The site on this target, a Sel1 repeat family protein from Methanomassiliicoccales, posed a mixed chemical problem. Its helices set aromatic and small side chains among charged ones, next to a flexible-looking stretch of loop. A nanobody had to cover the greasy parts without leaving polar groups buried and unpaired.

Target sequence: MPRIGDARSCIILGRMYWSGDGVPRDISFARALYYSAEISDDPSAVREMARMYEEGDCSTEDPVRARELMLRADELEIAALRKTERGKAAAE

Starting nanobody: EVQLVESGGGLVQAGESLRLSCAASGSTSSIILMGWYRQPPGKQREGVAAIIADRLIMYAESVKGRFAISKANAKNTVYLQMNSLRPEDTAVYYCKVLTETDPYWGQGTQVTVSS

In silico complex, binder last:
Amino acid sequence: MPRIGDARSCIILGRMYWSGDGVPRDISFARALYYSAEISDDPSAVREMARMYEEGDCSTEDPVRARELMLRADELEIAALRKTERGKAAAE
Amino acid sequence: EVQLVESGGGLVQAGESLRLSCAASGSTSSIILMGWYRQPPGKQREGVAAIIADRLIMYAESVKGRFAISKANAKNTVYLQMNSLRPEDTAVYYCKVLTETDPYWGQGTQVTVSS
Repeated sequence: MPRIGDARSCIILGRMYWSGDGVPRDISFARALYYSAEISDDPSAVREMARMYEEGDCSTEDPVRARELMLRADELEIAALRKTERGKAAAE
Repeated sequence: EVQLVESGGGLVQAGESLRLSCAASGSTSSIILMGWYRQPPGKQREGVAAIIADRLIMYAESVKGRFAISKANAKNTVYLQMNSLRPEDTAVYYCKVLTETDPYWGQGTQVTVSS
């Protein structure tokens, strides 16, 4: 049965398959792992993916995708701030 | 080159369950990810769940414990079992498939959860 993962695990494993670090190199699987990390609504994981695409770090350099992911991370952070502000207002 | 057929959406009451299906056909031997995204009214599309290479499953935090993704490999079909549905789960649900070369999206199926 498939194991349940998280965004950090997907990024780590993707980097291993991209580089062939401890596993046979598999770029297509690395790409799938990177795509699945965006399922997470963790802005820090999304920003890490953006940085990787911007720099070509264990990935093919892709500045357009990097920008798209950075905007997504900003949206996630704004949404988190709105929830925090609503929570504080409700508690007051 | 990959065709997707979605089904299973509908109108239900809060607390009820639905099961979505997405069957892939065509050049399916290169599929490496099958999953589900959703677009709530007035919001951007967000990821829900995905299966990668039959080895790894990812869920959005908001659906963990309530939704279950599974795949019938003989049929190249991915399912989303949605339990304990809430009004905030109301959205158009999209099947997504990633091949070695391209992403593919289904046409979407409406899920509406009334309180």

All structures and binding effects here are model predictions, and experiments might show something different. Every mutation is in the nanobody, whose residues are numbered sequentially rather than by an antibody scheme. The parent sequence is the best design at that point.

## Trial 1: M58R and L98Y

M58 in CDR2 lay against target G5, D6, C10 and S36, while L98 in CDR3 touched target A32. With both mutated, predicted affinity rose, and the variant became the parent sequence. R58 hydrogen-bonded to target S36 and met I4 and A7, and Y98 rested on target Y35. Either the polar bonds or the aromatic contact could have helped.

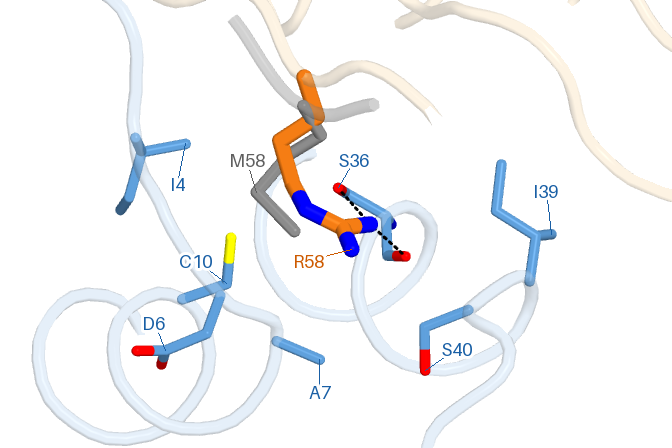
M58R near target I4, A7 and S36, with the old side chain gray, the new one orange and target residues blue. These views use one predicted model apiece and draw its polar contacts as dashes; some don't hold up in repeat predictions, and the text doesn't count them.

## Trial 2: I57V and R58M

In CDR2, I57 touched target M1 and paired its backbone with P2 and I4, beside R58's bonds to target S36. Shortening one and restoring methionine at the other brought a large predicted loss. No reliable binding pose emerged, so the cause stayed unclear.

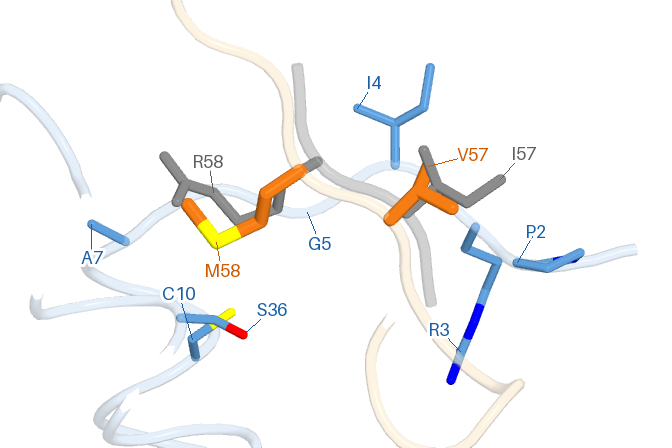
R58M and I57V near target P2, I4 and S36.

## Trial 3: R55Y and I57V

R55 in CDR2 formed a salt bridge with target D26 and leaned on F29. Its mutation came with the same trimming of I57, next to target M1. Computed binding went down sharply, and the model could not place the nanobody with confidence. Tyrosine could not supply the salt bridge, though either mutation might have contributed.

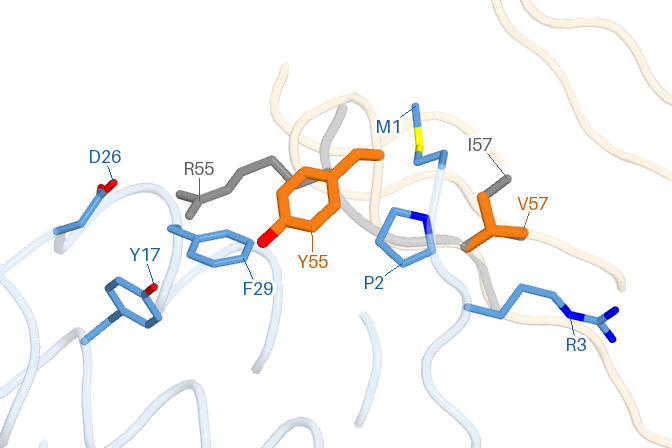
R55Y and I57V, overlaid on the parent pose, near target M1, D26 and F29.

## Trial 4: R55Y and E100D

R55Y was now paired with a shortening of E100 in CDR3, which hydrogen-bonded to target S28 and formed a salt bridge with R31. The variant ranked far lower and had no dependable pose. Aspartate kept the charge with less reach, but its effect could not be separated from the tyrosine's.

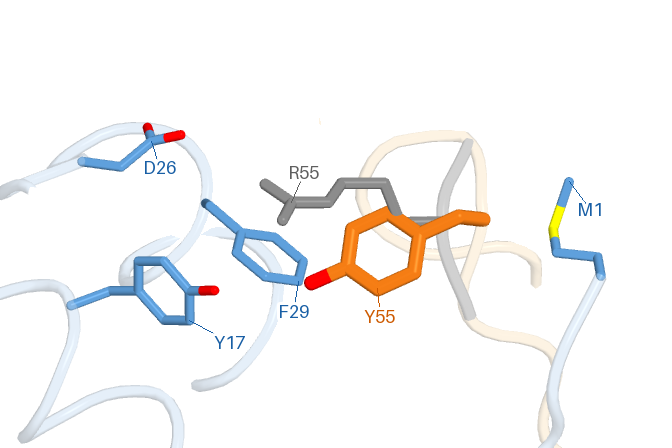
R55Y, overlaid on the parent pose, near target D26 and F29.

## Trial 5: R55Y

Here only R55, the partner of target D26 and F29, was changed. Predicted affinity fell steeply, again without a trustworthy pose. R55Y was therefore damaging enough to account for the previous two results, perhaps because a rigid, neutral ring could not mimic a flexible, charged chain.

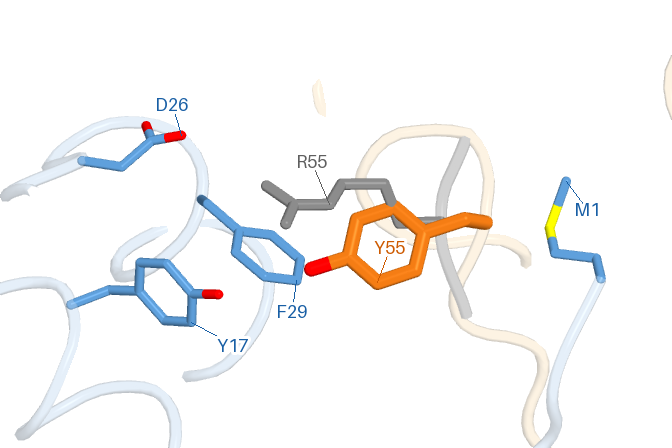
R55Y alone, overlaid on the parent pose, near target Y17, D26 and F29.

## Trial 6: L33Y

The nanobody's L33, in CDR1, touched target Y35 and S36. Tyrosine there produced a large predicted gain and was carried forward. It kept both contacts and added target A32, while framework Y37 gained a hydrogen bond to target E38. The bigger ring probably filled the space against the helix better.

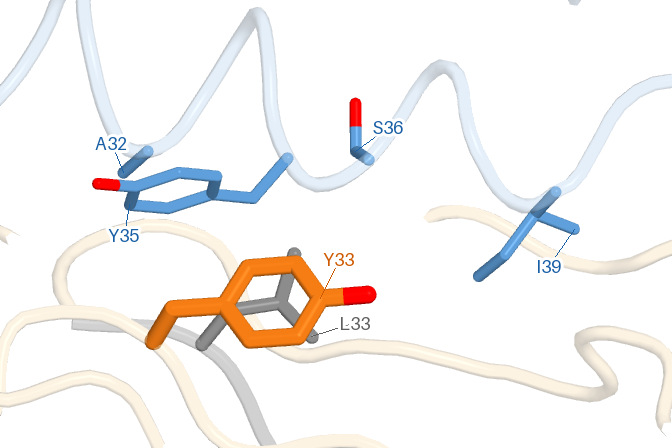
L33Y near target A32, Y35 and S36.

## Trial 7: R55Q

In the new parent sequence, R55 hydrogen-bonded to target Y17 as well as contacting D26 and F29. The glutamine variant was far inferior by the score, and its placement was uncertain. Polarity alone apparently could not substitute for arginine's charge and length.

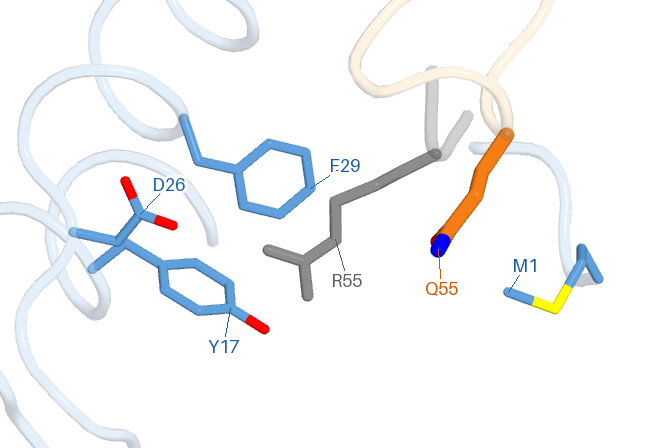
R55Q near target Y17, D26 and F29.

## Trial 8: I57V and R58M

This pair returned, now alongside the nanobody's Y33. I57 touched target M1 and R3, and R58 bonded to the backbone of target S36 and I39. Computed binding went up, and both mutations were kept.

V57 paired its backbone with target R3 and G5 instead of P2 and I4. M58 nestled among target G5, D6, S36, I39 and S40, and the nanobody's Y37 and A50 reached target I39. Only L33Y distinguished this variant from trial 2, suggesting that Y33 supported an arrangement in which the pair could fit.

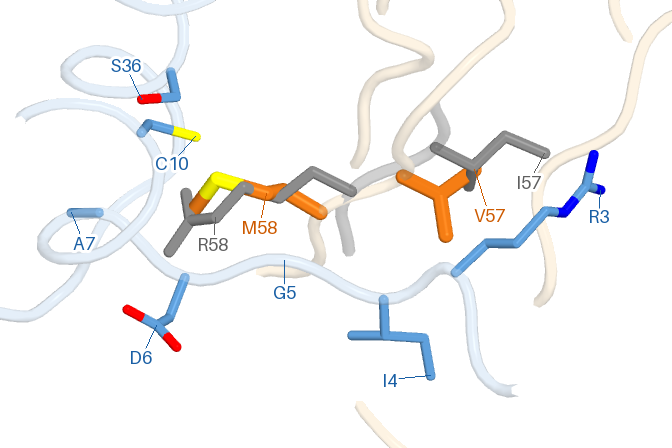
R58M and I57V near target R3, G5, D6 and S36.

## Trial 9: R55S and Y98L

R55 now rested only on target F29, while Y98 lay against target Y35 and hydrogen-bonded to E38 and R65. The double mutant ranked much lower. S55 made a backbone bond to target R3, and L98 touched target R31, A32 and Y35. Losing the F29 contact, the tyrosine's hydrogen bonds or both was the likely cost.

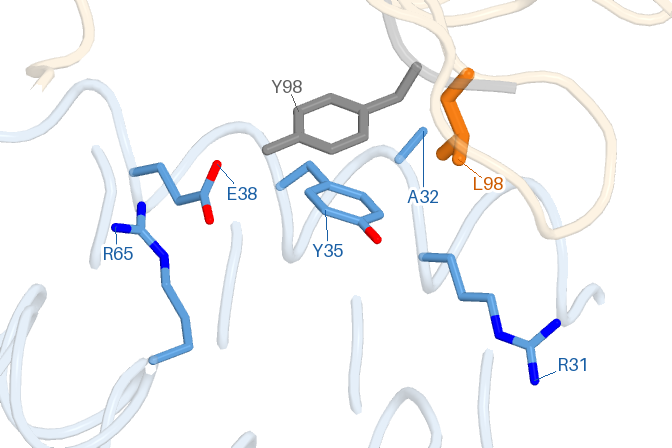
Y98L near target Y35, E38 and R65.

## Trial 10: Y33F and A53V

The nanobody's Y33 touched target Y35, and A53 in CDR2 touched target F29. Predicted affinity barely moved, so the parent sequence stayed. F33 and V53 kept the same partners, suggesting that the ring at position 33 mattered more than its hydroxyl and that position 53 had some spare room.

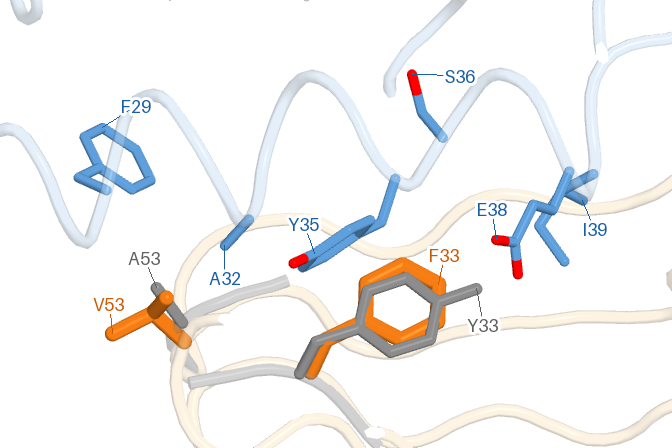
Y33F and A53V near target F29 and Y35.

## Trial 11: I32A and L56Y

I32 in CDR1 covered target S28 and A32, whereas L56 in CDR2 only grazed target R3, C10, L13 and L33. A large predicted loss followed, with no credible pose. Alanine may have left a gap, or tyrosine may have crowded its neighbors.

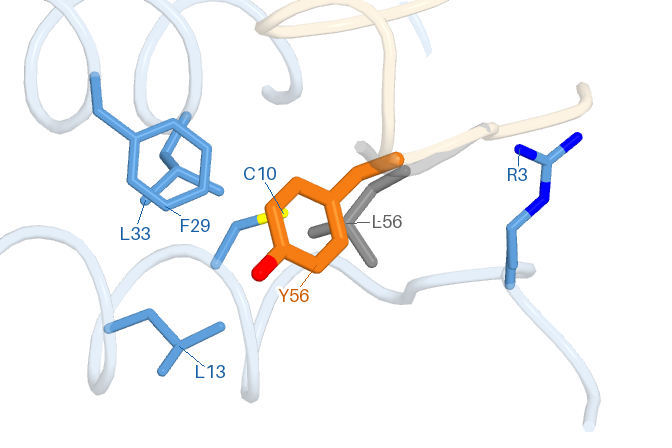
L56Y, overlaid on the parent pose, near target R3, C10, L13 and L33.

## Trial 12: E100L

E100 held target S28 by a hydrogen bond and R31 by a salt bridge, and its backbone bonded to target Y35. With leucine, computed binding dropped a long way and the pose became unreliable. A hydrocarbon side chain could satisfy neither serine nor arginine, which plausibly explained the drop.

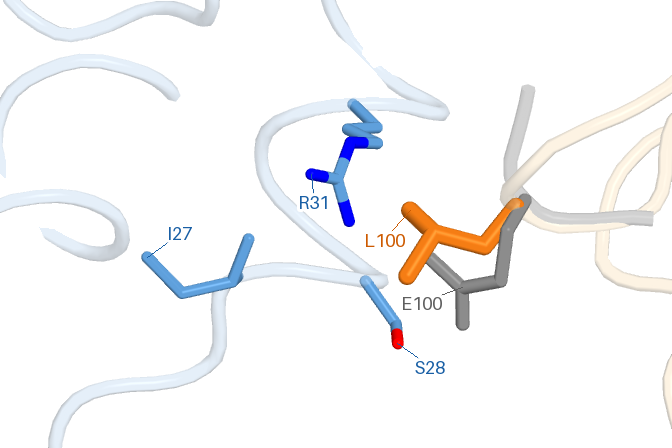
E100L, overlaid on the parent pose, near target S28 and R31.

## Trial 13: V57N and E100H

V57 touched target I4 and paired with the loop's backbone, while E100 engaged target S28 and R31. This variant was markedly inferior by the score and lacked a convincing pose. Histidine removed the negative charge, and asparagine may have suited the extended backbone less well than valine.

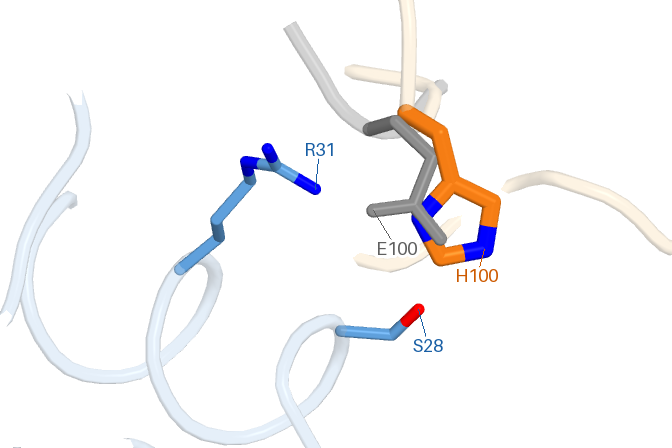
E100H, overlaid on the parent pose, near target S28 and R31.

## Trial 14: Y59N and Y98K

Y59 in CDR2 lay on target I4, and Y98 contacted target Y35, E38 and R65. Predicted affinity fell heavily, leaving no well-defined complex. Two aromatic surfaces vanished together, and lysine may also have been repelled by target R65.

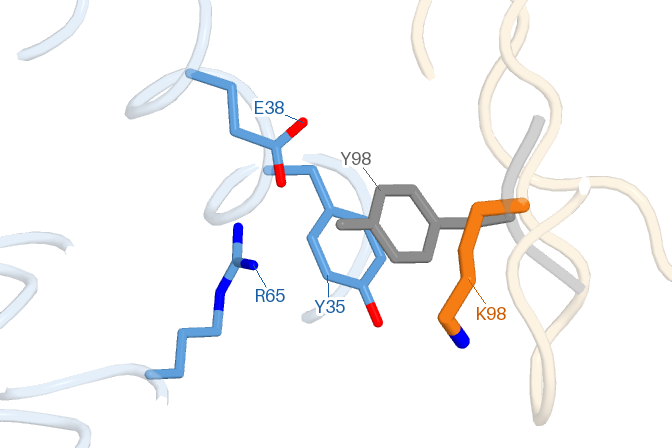
Y98K, overlaid on the parent pose, near target Y35, E38 and R65.

## Trial 15: Y98M and E100F

These mutations replaced Y98, bonded to target E38 and R65, and E100, bonded to target S28 and R31. The design ranked far below the parent sequence, with its pose unresolved. Two greasy side chains probably left those polar partners unsatisfied.

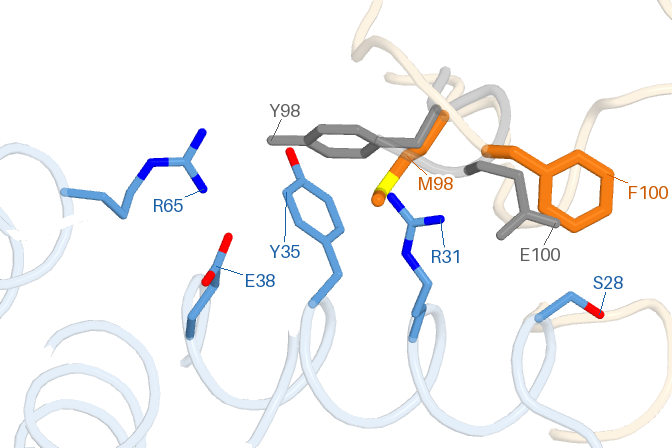
Y98M and E100F near target S28, R31, E38 and R65.

## Trial 16: I32Y and L56M

I32 sat on target S28 and A32, and L56 brushed target R3, C10, L13 and L33. Computed binding held about level, and the parent sequence was retained. Y32 touched only target S28, while M56 met target G5 and L33. Both positions seemed tolerant, though opposing effects could have cancelled.

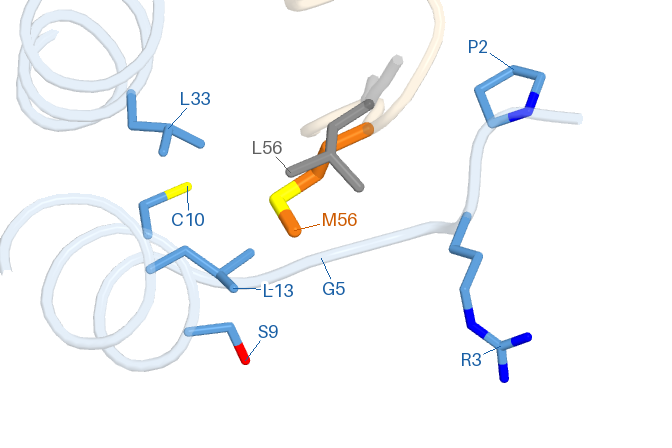
L56M near target G5, C10 and L33.

## What this target wants

The best design came from trial 8 and ranked far above the start, with a confidently predicted interface. Its net mutations were L33Y, I57V and L98Y, since position 58 had returned to methionine.

Final nanobody: EVQLVESGGGLVQAGESLRLSCAASGSTSSIIYMGWYRQPPGKQREGVAAIIADRLVMYAESVKGRFAISKANAKNTVYLQMNSLRPEDTAVYYCKVYTETDPYWGQGTQVTVSS

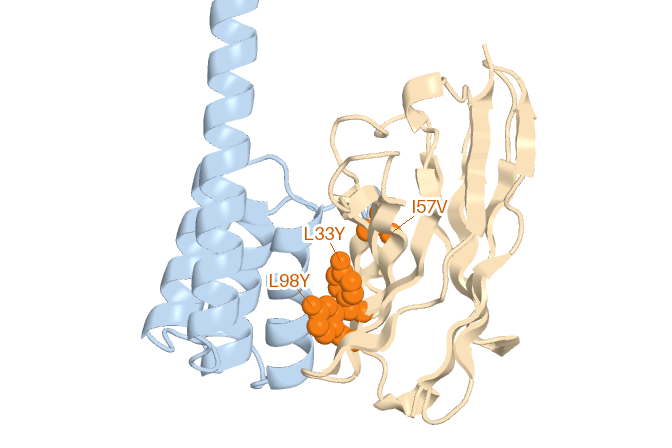
The final complex, with the target pale blue, the nanobody pale orange and side chains that differ from the start as orange spheres.

The predictions favored an aromatic ring at nanobody position 33 against target Y35, and tyrosine at 98, where it could also bond to target E38 and R65. They favored glutamate at 100, facing target S28 and R31, and arginine at 55, beside target F29. Along the target's N-terminal loop, they preferred V57 and M58 as a pair, but only once Y33 was present. Nanobody Y59 covered target I4, although its contribution was never isolated.

Positions 32, 53 and 56 appeared to accept some other hydrophobic or aromatic residues, without a predicted gain. The clearest things to avoid were neutral replacements for R55 and a hydrophobic residue at 100. Every variant that gave up Y98 also ranked far lower, though each carried a second mutation.